Reshaping a minibinder for a cyanobacterial protein

Our target is a putative restriction endonuclease domain-containing protein from Cyanophyceae.

Here is its sequence: MELALEQIILYPGQQLLLKEINWQKFETILSELGESRASRLSYSNGVLEIMVPLPEHEKDKEIIGDIIKILLDERNINFESLGSTTFKNELMNQAVEPDACFYIENYQAVIGKTRLNLEIDPPPDLAIEIDITSRTRLNNYRLETLKIGLEKILIMS

And here is the starting binder: DDDDDVEFDGVSVTIVPDGDGDKIYVIVQLSPNIVVYIRIPTSKRKAIKKRLKESKSKDDLIFFFLFVLLLAIR

The predicted pose of the binder on its target:
Amino acid sequence: MELALEQIILYPGQQLLLKEINWQKFETILSELGESRASRLSYSNGVLEIMVPLPEHEKDKEIIGDIIKILLDERNINFESLGSTTFKNELMNQAVEPDACFYIENYQAVIGKTRLNLEIDPPPDLAIEIDITSRTRLNNYRLETLKIGLEKILIMS
Amino acid sequence: DDDDDVEFDGVSVTIVPDGDGDKIYVIVQLSPNIVVYIRIPTSKRKAIKKRLKESKSKDDLIFFFLFVLLLAIR
Repeated sequence: MELALEQIILYPGQQLLLKEINWQKFETILSELGESRASRLSYSNGVLEIMVPLPEHEKDKEIIGDIIKILLDERNINFESLGSTTFKNELMNQAVEPDACFYIENYQAVIGKTRLNLEIDPPPDLAIEIDITSRTRLNNYRLETLKIGLEKILIMS
Repeated sequence: DDDDDVEFDGVSVTIVPDGDGDKIYVIVQLSPNIVVYIRIPTSKRKAIKKRLKESKSKDDLIFFFLFVLLLAIR
């Protein structure tokens, strides 16, 4: 049985977990989903998560991001704000897509970049993440997978 | 180590070193659904931990978050 990605519908607040996805398959899925989407991806050791945030949580993230931008602008500090951007590290077998991130000290290193490889690119100074599944076994699994992946990518790189 | 985790009424703060030790991460759970990761020079660790110890409520942790943001953008 084959299933095309276009046959899958995720409404806000929903997530899908795919197991036994090797790195090559993950890369293919990422390419096929494209960059202009409401979904957020995370990948850790053969498990791919695809989730769509709730609108109220997107608004909360936007408010926090606006506060950060206001503080930076008030202090006349240069920065790069990247929306949802895929951070990949093939050696760690990890990838995450935080909902917003900011580069302050190393902002010049990411100017003009749309994709980042944490094997060679610096980590962000700030990242904001939405967790949409606070009440289920999937929420517990997502928290473990995403927290481990995000911490590994941001802390160990 | 033990002072590096504080929680009040669903708002929490965790402080961890990064891999090379010249930075730390302050991880702030602002609500059940929102987490912010803030990367700070290790030299600020004492000030951050001092302010965190003074936090006694959810509102104190929210003001702590703003304090760390101001340090991060300095």

Every structure and every change in binding that we discuss is a computed prediction, not a laboratory measurement.

We begin with T14->R + Y25->W + P32->D in the binder. T14 has no steady partner, P32 grazes target D131, and Y25 lies against target L154 and I155, hydrogen bonding to the L154 backbone. Together, the substitutions increase the predicted affinity. R14 forms a salt bridge with target E151, which binder Y37 now touches too, while W25 keeps the hydrophobic contacts without the hydrogen bond. The charge pair and the broader ring may both help. This design becomes the baseline, the best so far, on which we build.

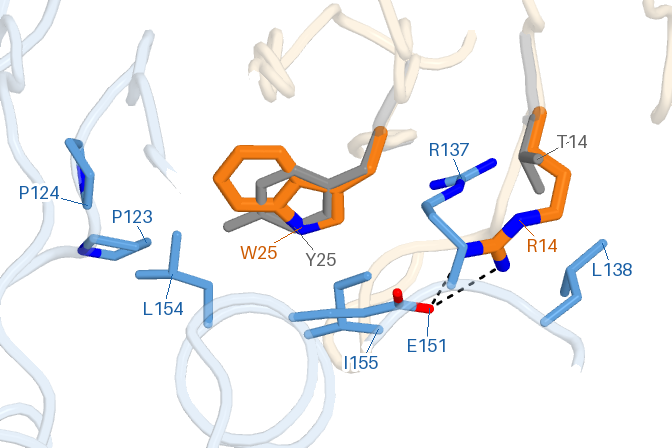
Y25->W and T14->R near target E151, L154 and I155, with old side chains in gray, new ones in orange and target residues in blue. Only one of the repeated predictions is pictured each time, with dashes for its possible hydrogen bonds; only those that persist from model to model count as bonds in the text.

Next is D18->A + N33->H, both in loops. Binder D18 skims target L154 and I155, while N33 hydrogen bonds to target H57 and the D131 backbone. The pair is predicted to make the binder more potent. H33 stays against H57 and hydrogen bonds to target D60, and binder I34 and V35 pick up target I64 and I132. A snugger fit along this stretch may be the reason, and we carry both substitutions forward.

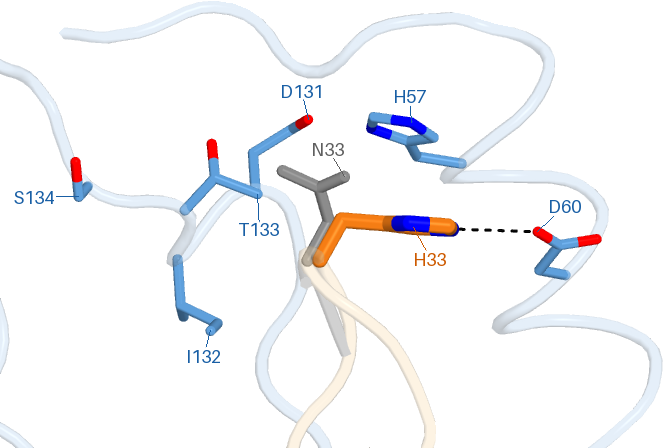
N33->H beside target H57, D60 and D131.

Now consider P17->T + H33->R + Y37->F + I73->M. On the target, P17 brushes I155, H33 bonds to D60, and I73 meets L71 and L72. Binder Y37 sits among target A127, L150, E151 and L154 and hydrogen bonds to E129. In the prediction, this form performs worse than the baseline. M73 reaches more of the target helix, but the bonds to D60 and E129 disappear, which may outweigh that gain.

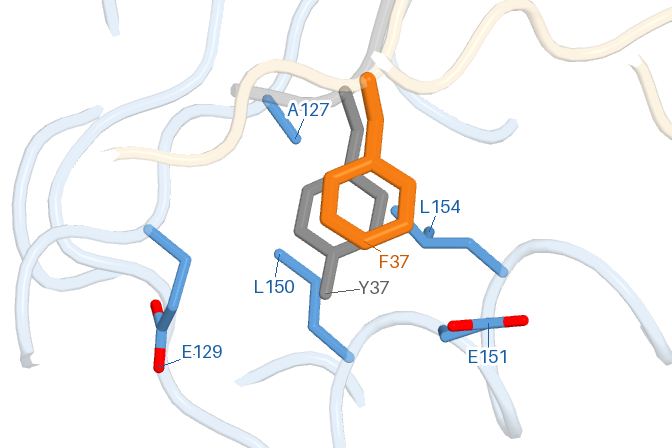
Y37->F among target A127, E129, L150, E151 and L154.

Take D32->P + H33->N + P41->K. Binder D32 pairs with the backbone of target T133, H33 bonds to target D60, and P41 has no steady partner. Carrying these, the binder forms a weaker predicted interaction than the baseline. N33 recovers its original bonds, but those to T133 and D60 go, as does the contact of binder V35 with target I132, perhaps explaining the drop.

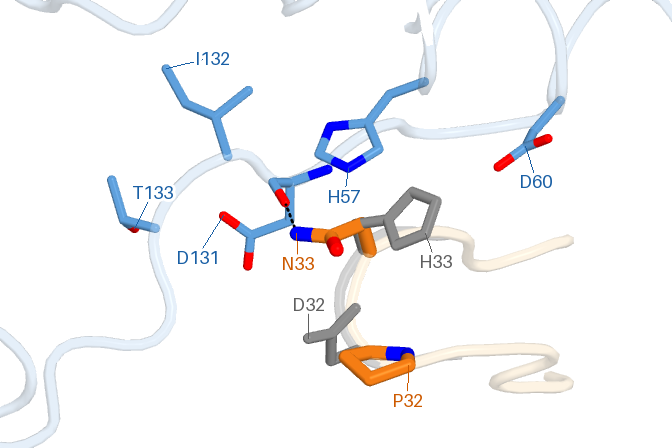
H33->N and D32->P near target H57, D60, D131 and T133.

What about L30->Y + I34->V + Y37->E + F65->Y? Binder L30 and I34 touch target I64, F65 only just reaches it, and Y37 rests by target L150 and L154. The change sharply decreases predicted affinity, and the binder cannot be placed reliably, so we have no contacts to read. One suspect is the new glutamate, which could be repelled by target E129 and E151.

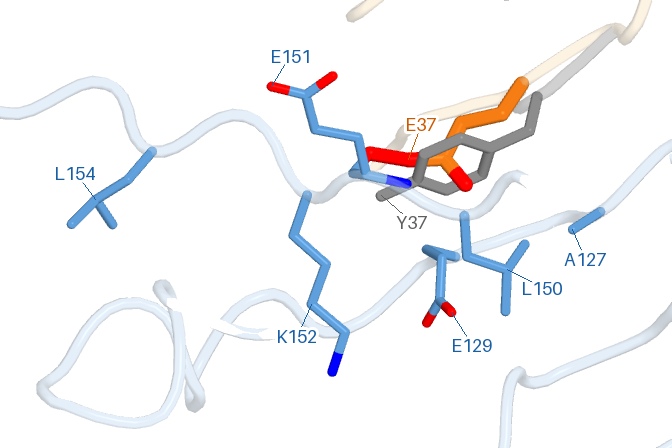
Y37->E with target E129, L150, E151 and L154.

Then comes G19->K + Y37->R. Binder G19 bonds to the backbone of target I155, and Y37 offers its ring to target L150 and L154. These substitutions are expected to leave the binder far less potent. K19 keeps the backbone bond and touches target M156. R37 forms a salt bridge with target E129 but loses the ring's packing, suggesting that a complementary charge cannot replace an aromatic surface here.

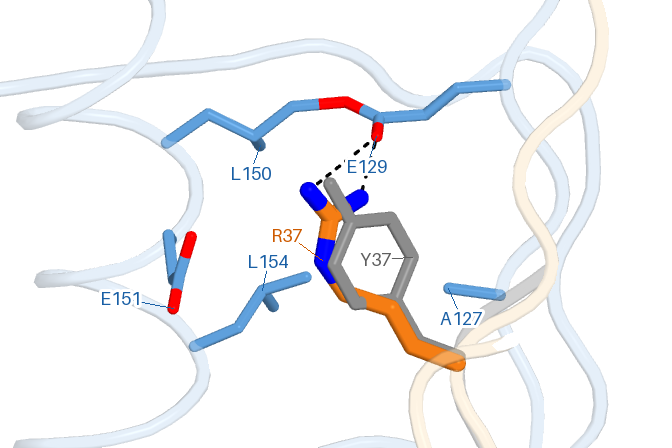
Y37->R with target A127, E129, L150 and L154.

Our next design is K23->H + I38->M + R39->K + L70->D. On the target, K23 pairs with E105, I38 touches L126, R39 lies along P123 and D125, and L70 meets L71. This form is predicted to bind worse than the baseline. K39 and D70 make salt bridges with target D125 and R75, but these apparently fail to repay the lost E105 bridge and hydrophobic contacts with target L71 and I64.

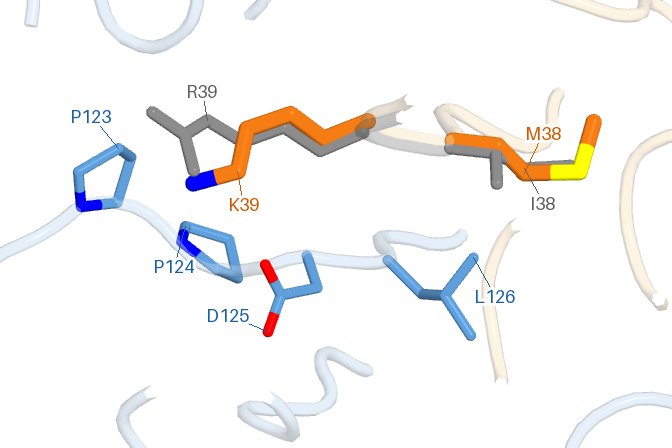
R39->K and I38->M beside target P123, D125 and L126.

Now we try V35->I + L70->E. Binder V35 pairs with the backbone of target E129 and touches I132, while L70 leans on target L71. The modelled interaction about matches that of the baseline, which we keep. I35 does what valine did, and E70 trades hydrophobic contact for a salt bridge with target R75, plausibly an even exchange.

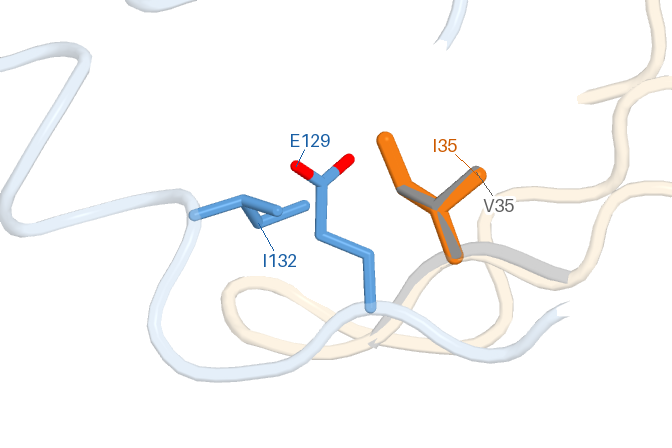
V35->I beside target E129 and I132.

Consider I27->S + D32->Y + V35->L + R74->K. In order, the old residues contact target E151, T133, I132 and, faintly, R75. The change lowers the computed affinity. Y32 finds a hydrogen bond to target H57, but S27 and L35 lose their predecessors' packing, and binder Y37 loses its bond to target E129. The neighboring strands seem to sit less well.

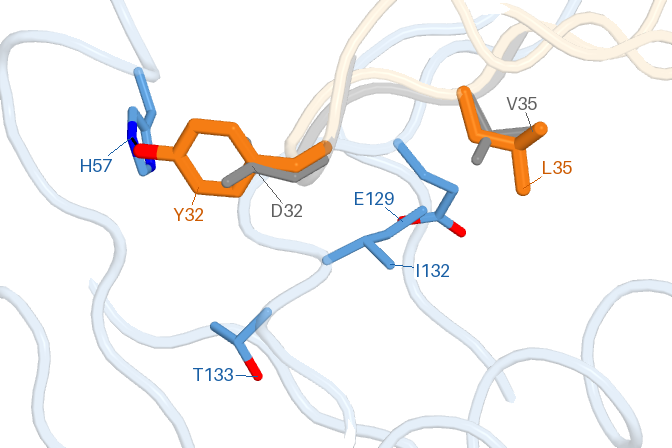
V35->L and D32->Y near target H57, E129, I132 and T133.

Next we have Q29->R + D32->P + H33->N + V35->I. On the target, Q29 grazes I132, D32 and H33 bond to T133 and D60, and V35 touches I132. This set is predicted to render the binder more potent, and it becomes the baseline. R29 forms a salt bridge with target D131, P32 makes a backbone hydrogen bond to target S134, N33 bonds to target H57, and I35 rests against target E129. We have seen the other three substitutions in designs that brought no gain, so R29 is the likeliest contributor, though it is not tested alone.

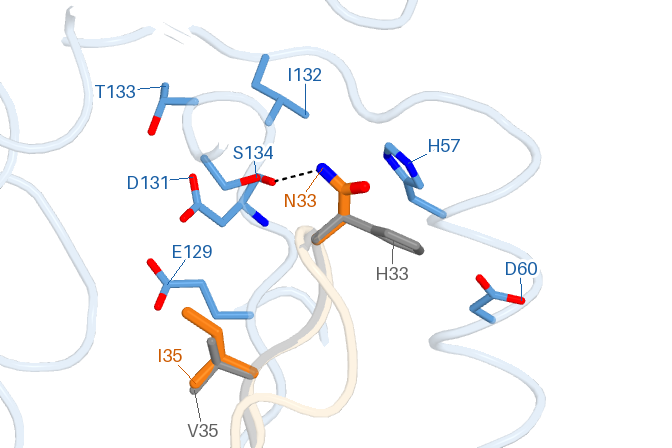
H33->N and V35->I near target H57, E129 and D131.

From there we make I27->S + L30->V + Y37->A. These side chains lie against target E151, I64 and the patch around L150, respectively. The new form performs worse than the baseline in the prediction. S27 hydrogen bonds to E151, but V30 hardly reaches I64 and A37 keeps only its backbone bond. The smaller residues probably leave hydrophobic surface uncovered.

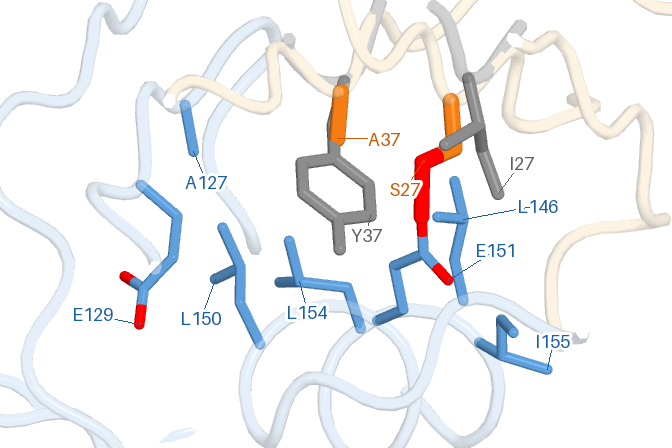
Y37->A and I27->S near target A127, L150, E151 and L154.

Turn to R14->K + I34->F. Binder R14 pairs with target E151, and I34 rests on target D60. With this pair, the predicted interaction is much weaker. K14 keeps the salt bridge and F34 reaches target I64, I128 and I130, but binder R29, L30 and P32 lose their contacts. The ring may be displacing its neighbors.

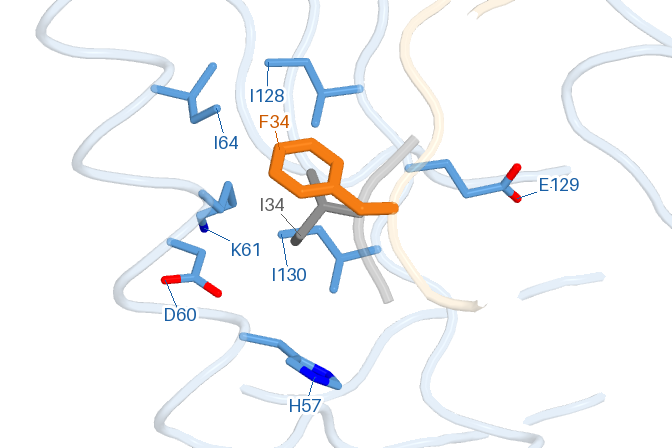
I34->F among target D60, I64, I128 and I130.

Here is P17->I + Y37->F + I38->R. On the target, P17 skims I155, Y37 hydrogen bonds to E129, and I38 touches L126. The change decreases the modelled affinity. R38 pairs with target E105, but binder K23 loses that same partner, and binder R29 loses target D131. F37 also lacks the hydroxyl for E129, so several losses could contribute.

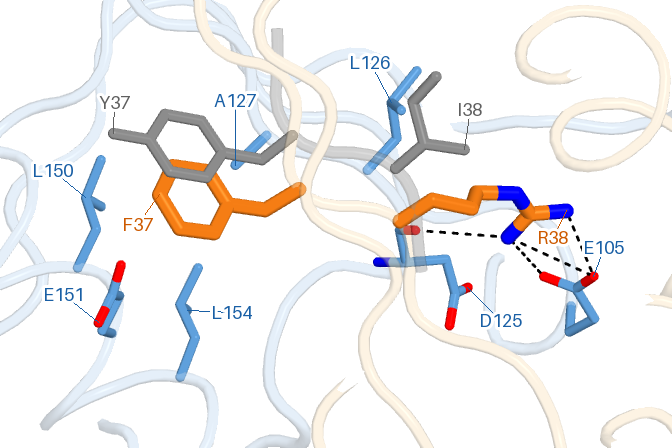
Y37->F and I38->R near target E105, L126, L150 and L154.

Now take Y37->I + R39->W + I73->G. Binder Y37 covers target L150 and L154, R39 lies along target P123 and D125, and I73 meets target L71 and L72. The binder is expected to be far less potent. W39 reaches the patch that I37 vacates, G73 has little contact left, and the whole binder shifts, breaking its R14 bridge to target E151. Removing two anchors probably lets it slide.

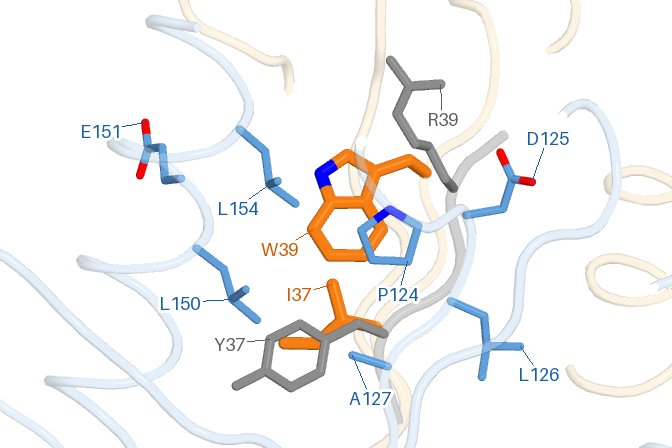
Y37->I and R39->W near target D125, A127, L150 and L154.

With R14->D + K23->A, we change the residues that pair with target E151 and E105. This form is computed to bind worse than the baseline. Neither replacement holds a steady contact, which suggests that at least one of these salt bridges is useful.

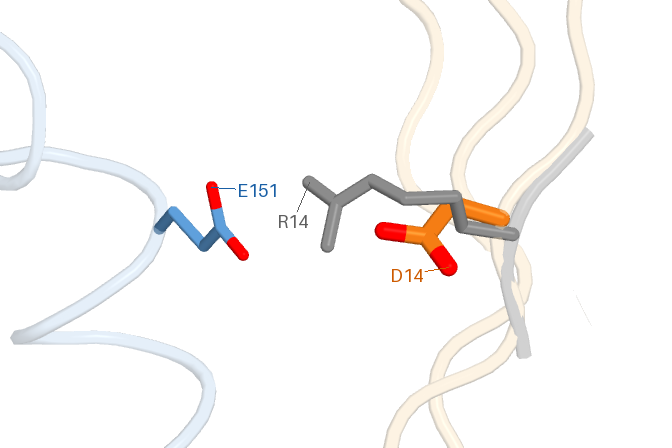
R14->D with target E151.

Next comes R29->K + I34->M + I73->E. On the target, R29 pairs with D131, I34 touches D60, and I73 meets L71 and L72. So altered, the binder forms a far weaker predicted interaction. M34 adds target K61, but K29 loses the bridge, and E73 puts a charge against target L71, L72 and I77, where shedding its water is probably costly.

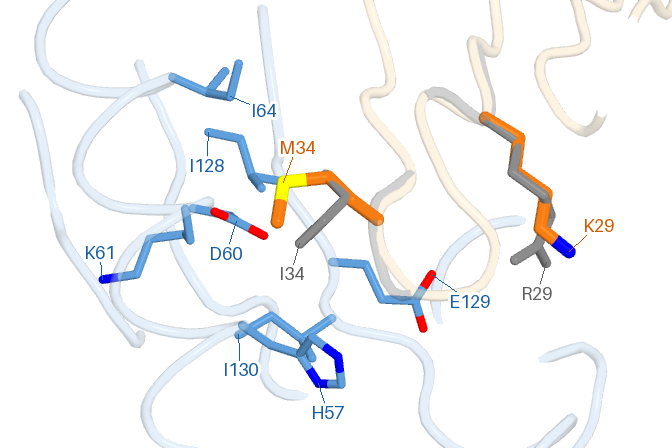
I34->M and R29->K with target D60, K61 and I64.

What about R29->Q + I35->S? Binder R29 pairs with target D131, and I35 lies against target E129. The change reduces predicted affinity. Q29 has no steady partner, and S35 retains only the backbone bond. This fits a useful role for the arginine, although the lost packing could matter as much.

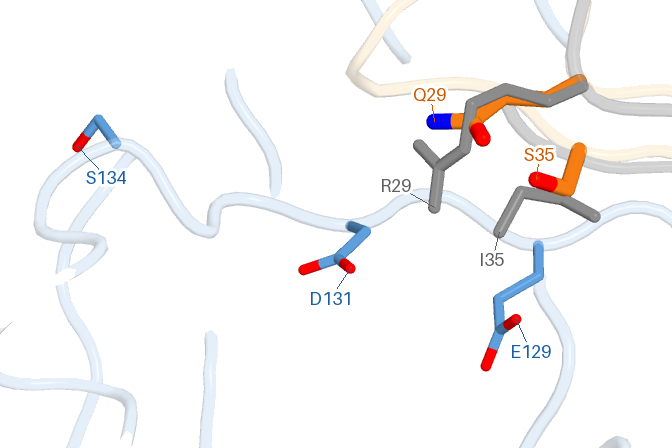
I35->S and R29->Q near target E129, D131 and S134.

Consider N33->I + I34->Y + R39->N. On the target, N33 bonds to H57 and D131, I34 touches D60, and R39 meets P123 and D125. The prediction is a much less potent binder. Y34 hydrogen bonds to D60 and reaches target I64, which binder L30 loses, while I33 gives up H57 and N39 gives up P123. As with phenylalanine, a ring at binder position 34 may disturb its surroundings.

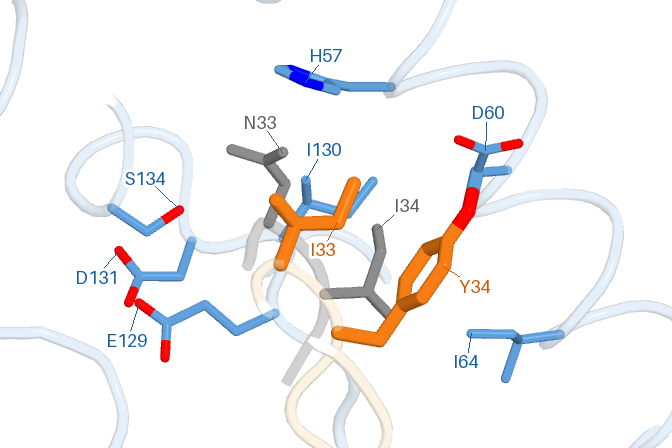
N33->I and I34->Y near target H57, D60, I64 and I130.

Then we have I34->K + I73->M, where the isoleucines touch target D60 and the L71 and L72 pair, respectively. This form is predicted to perform worse than the baseline. K34 makes a salt bridge with D60 and M73 adds target I68, yet binder L30 loses its packing, and P32 and N33 lose hydrogen bonds. Again, new contacts seem to come at the neighbors' expense.

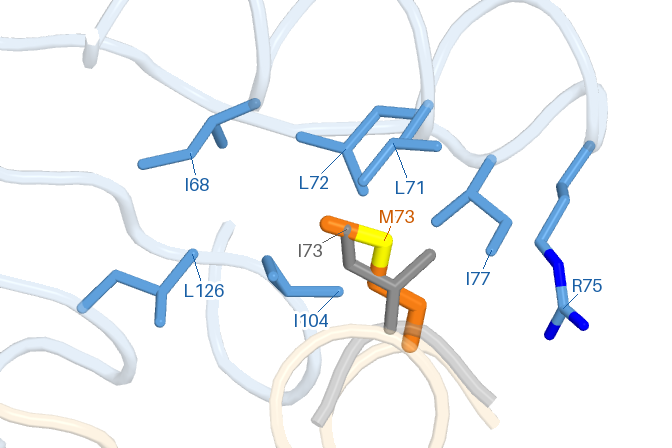
I73->M beside target I68, L71, L72 and R75.

Our best design is therefore the tenth, which differs from the start by T14->R + D18->A + Y25->W + Q29->R + V35->I. It is predicted to bind far better than the starting binder, with a confidently modelled interface.

Here is its sequence: DDDDDVEFDGVSVRIVPAGDGDKIWVIVRLSPNIIVYIRIPTSKRKAIKKRLKESKSKDDLIFFFLFVLLLAIR

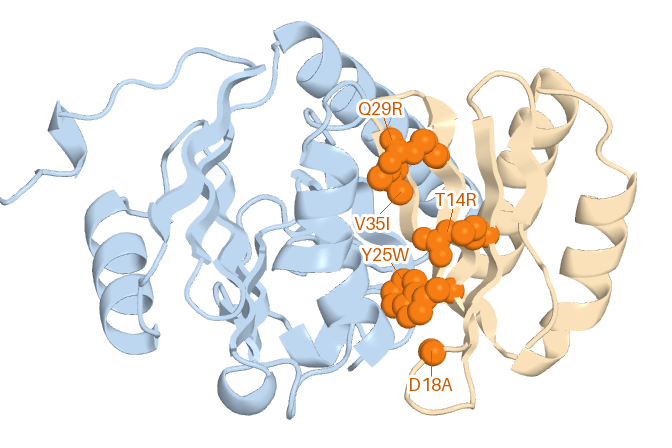
The final complex, with the target in pale blue, the binder in pale orange and side chains that differ from the start as orange spheres.

So what does this target want? The predictions favor a binder whose positions 33, 35, 37 and 39 pair backbone to backbone with target D131, E129, A127 and D125. They favor tyrosine at 37, with its ring against target L150 and L154 and its hydroxyl at E129. Around that strand, they favor positive binder residues, R14, K23 and R29, facing target E151, E105 and D131. Hydrophobic side chains complete the interface, with binder W25 on target L154 and I155, L30 on target I64, I38 on target L126, and L69 and I73 on the target helix around L71.

The predictions argue against replacing binder Y37 or I34, especially with a ring at 34, and against glycine or a charge at 73, though each of these comes with other substitutions. They also caution against buying a new salt bridge with packing that the binder already has.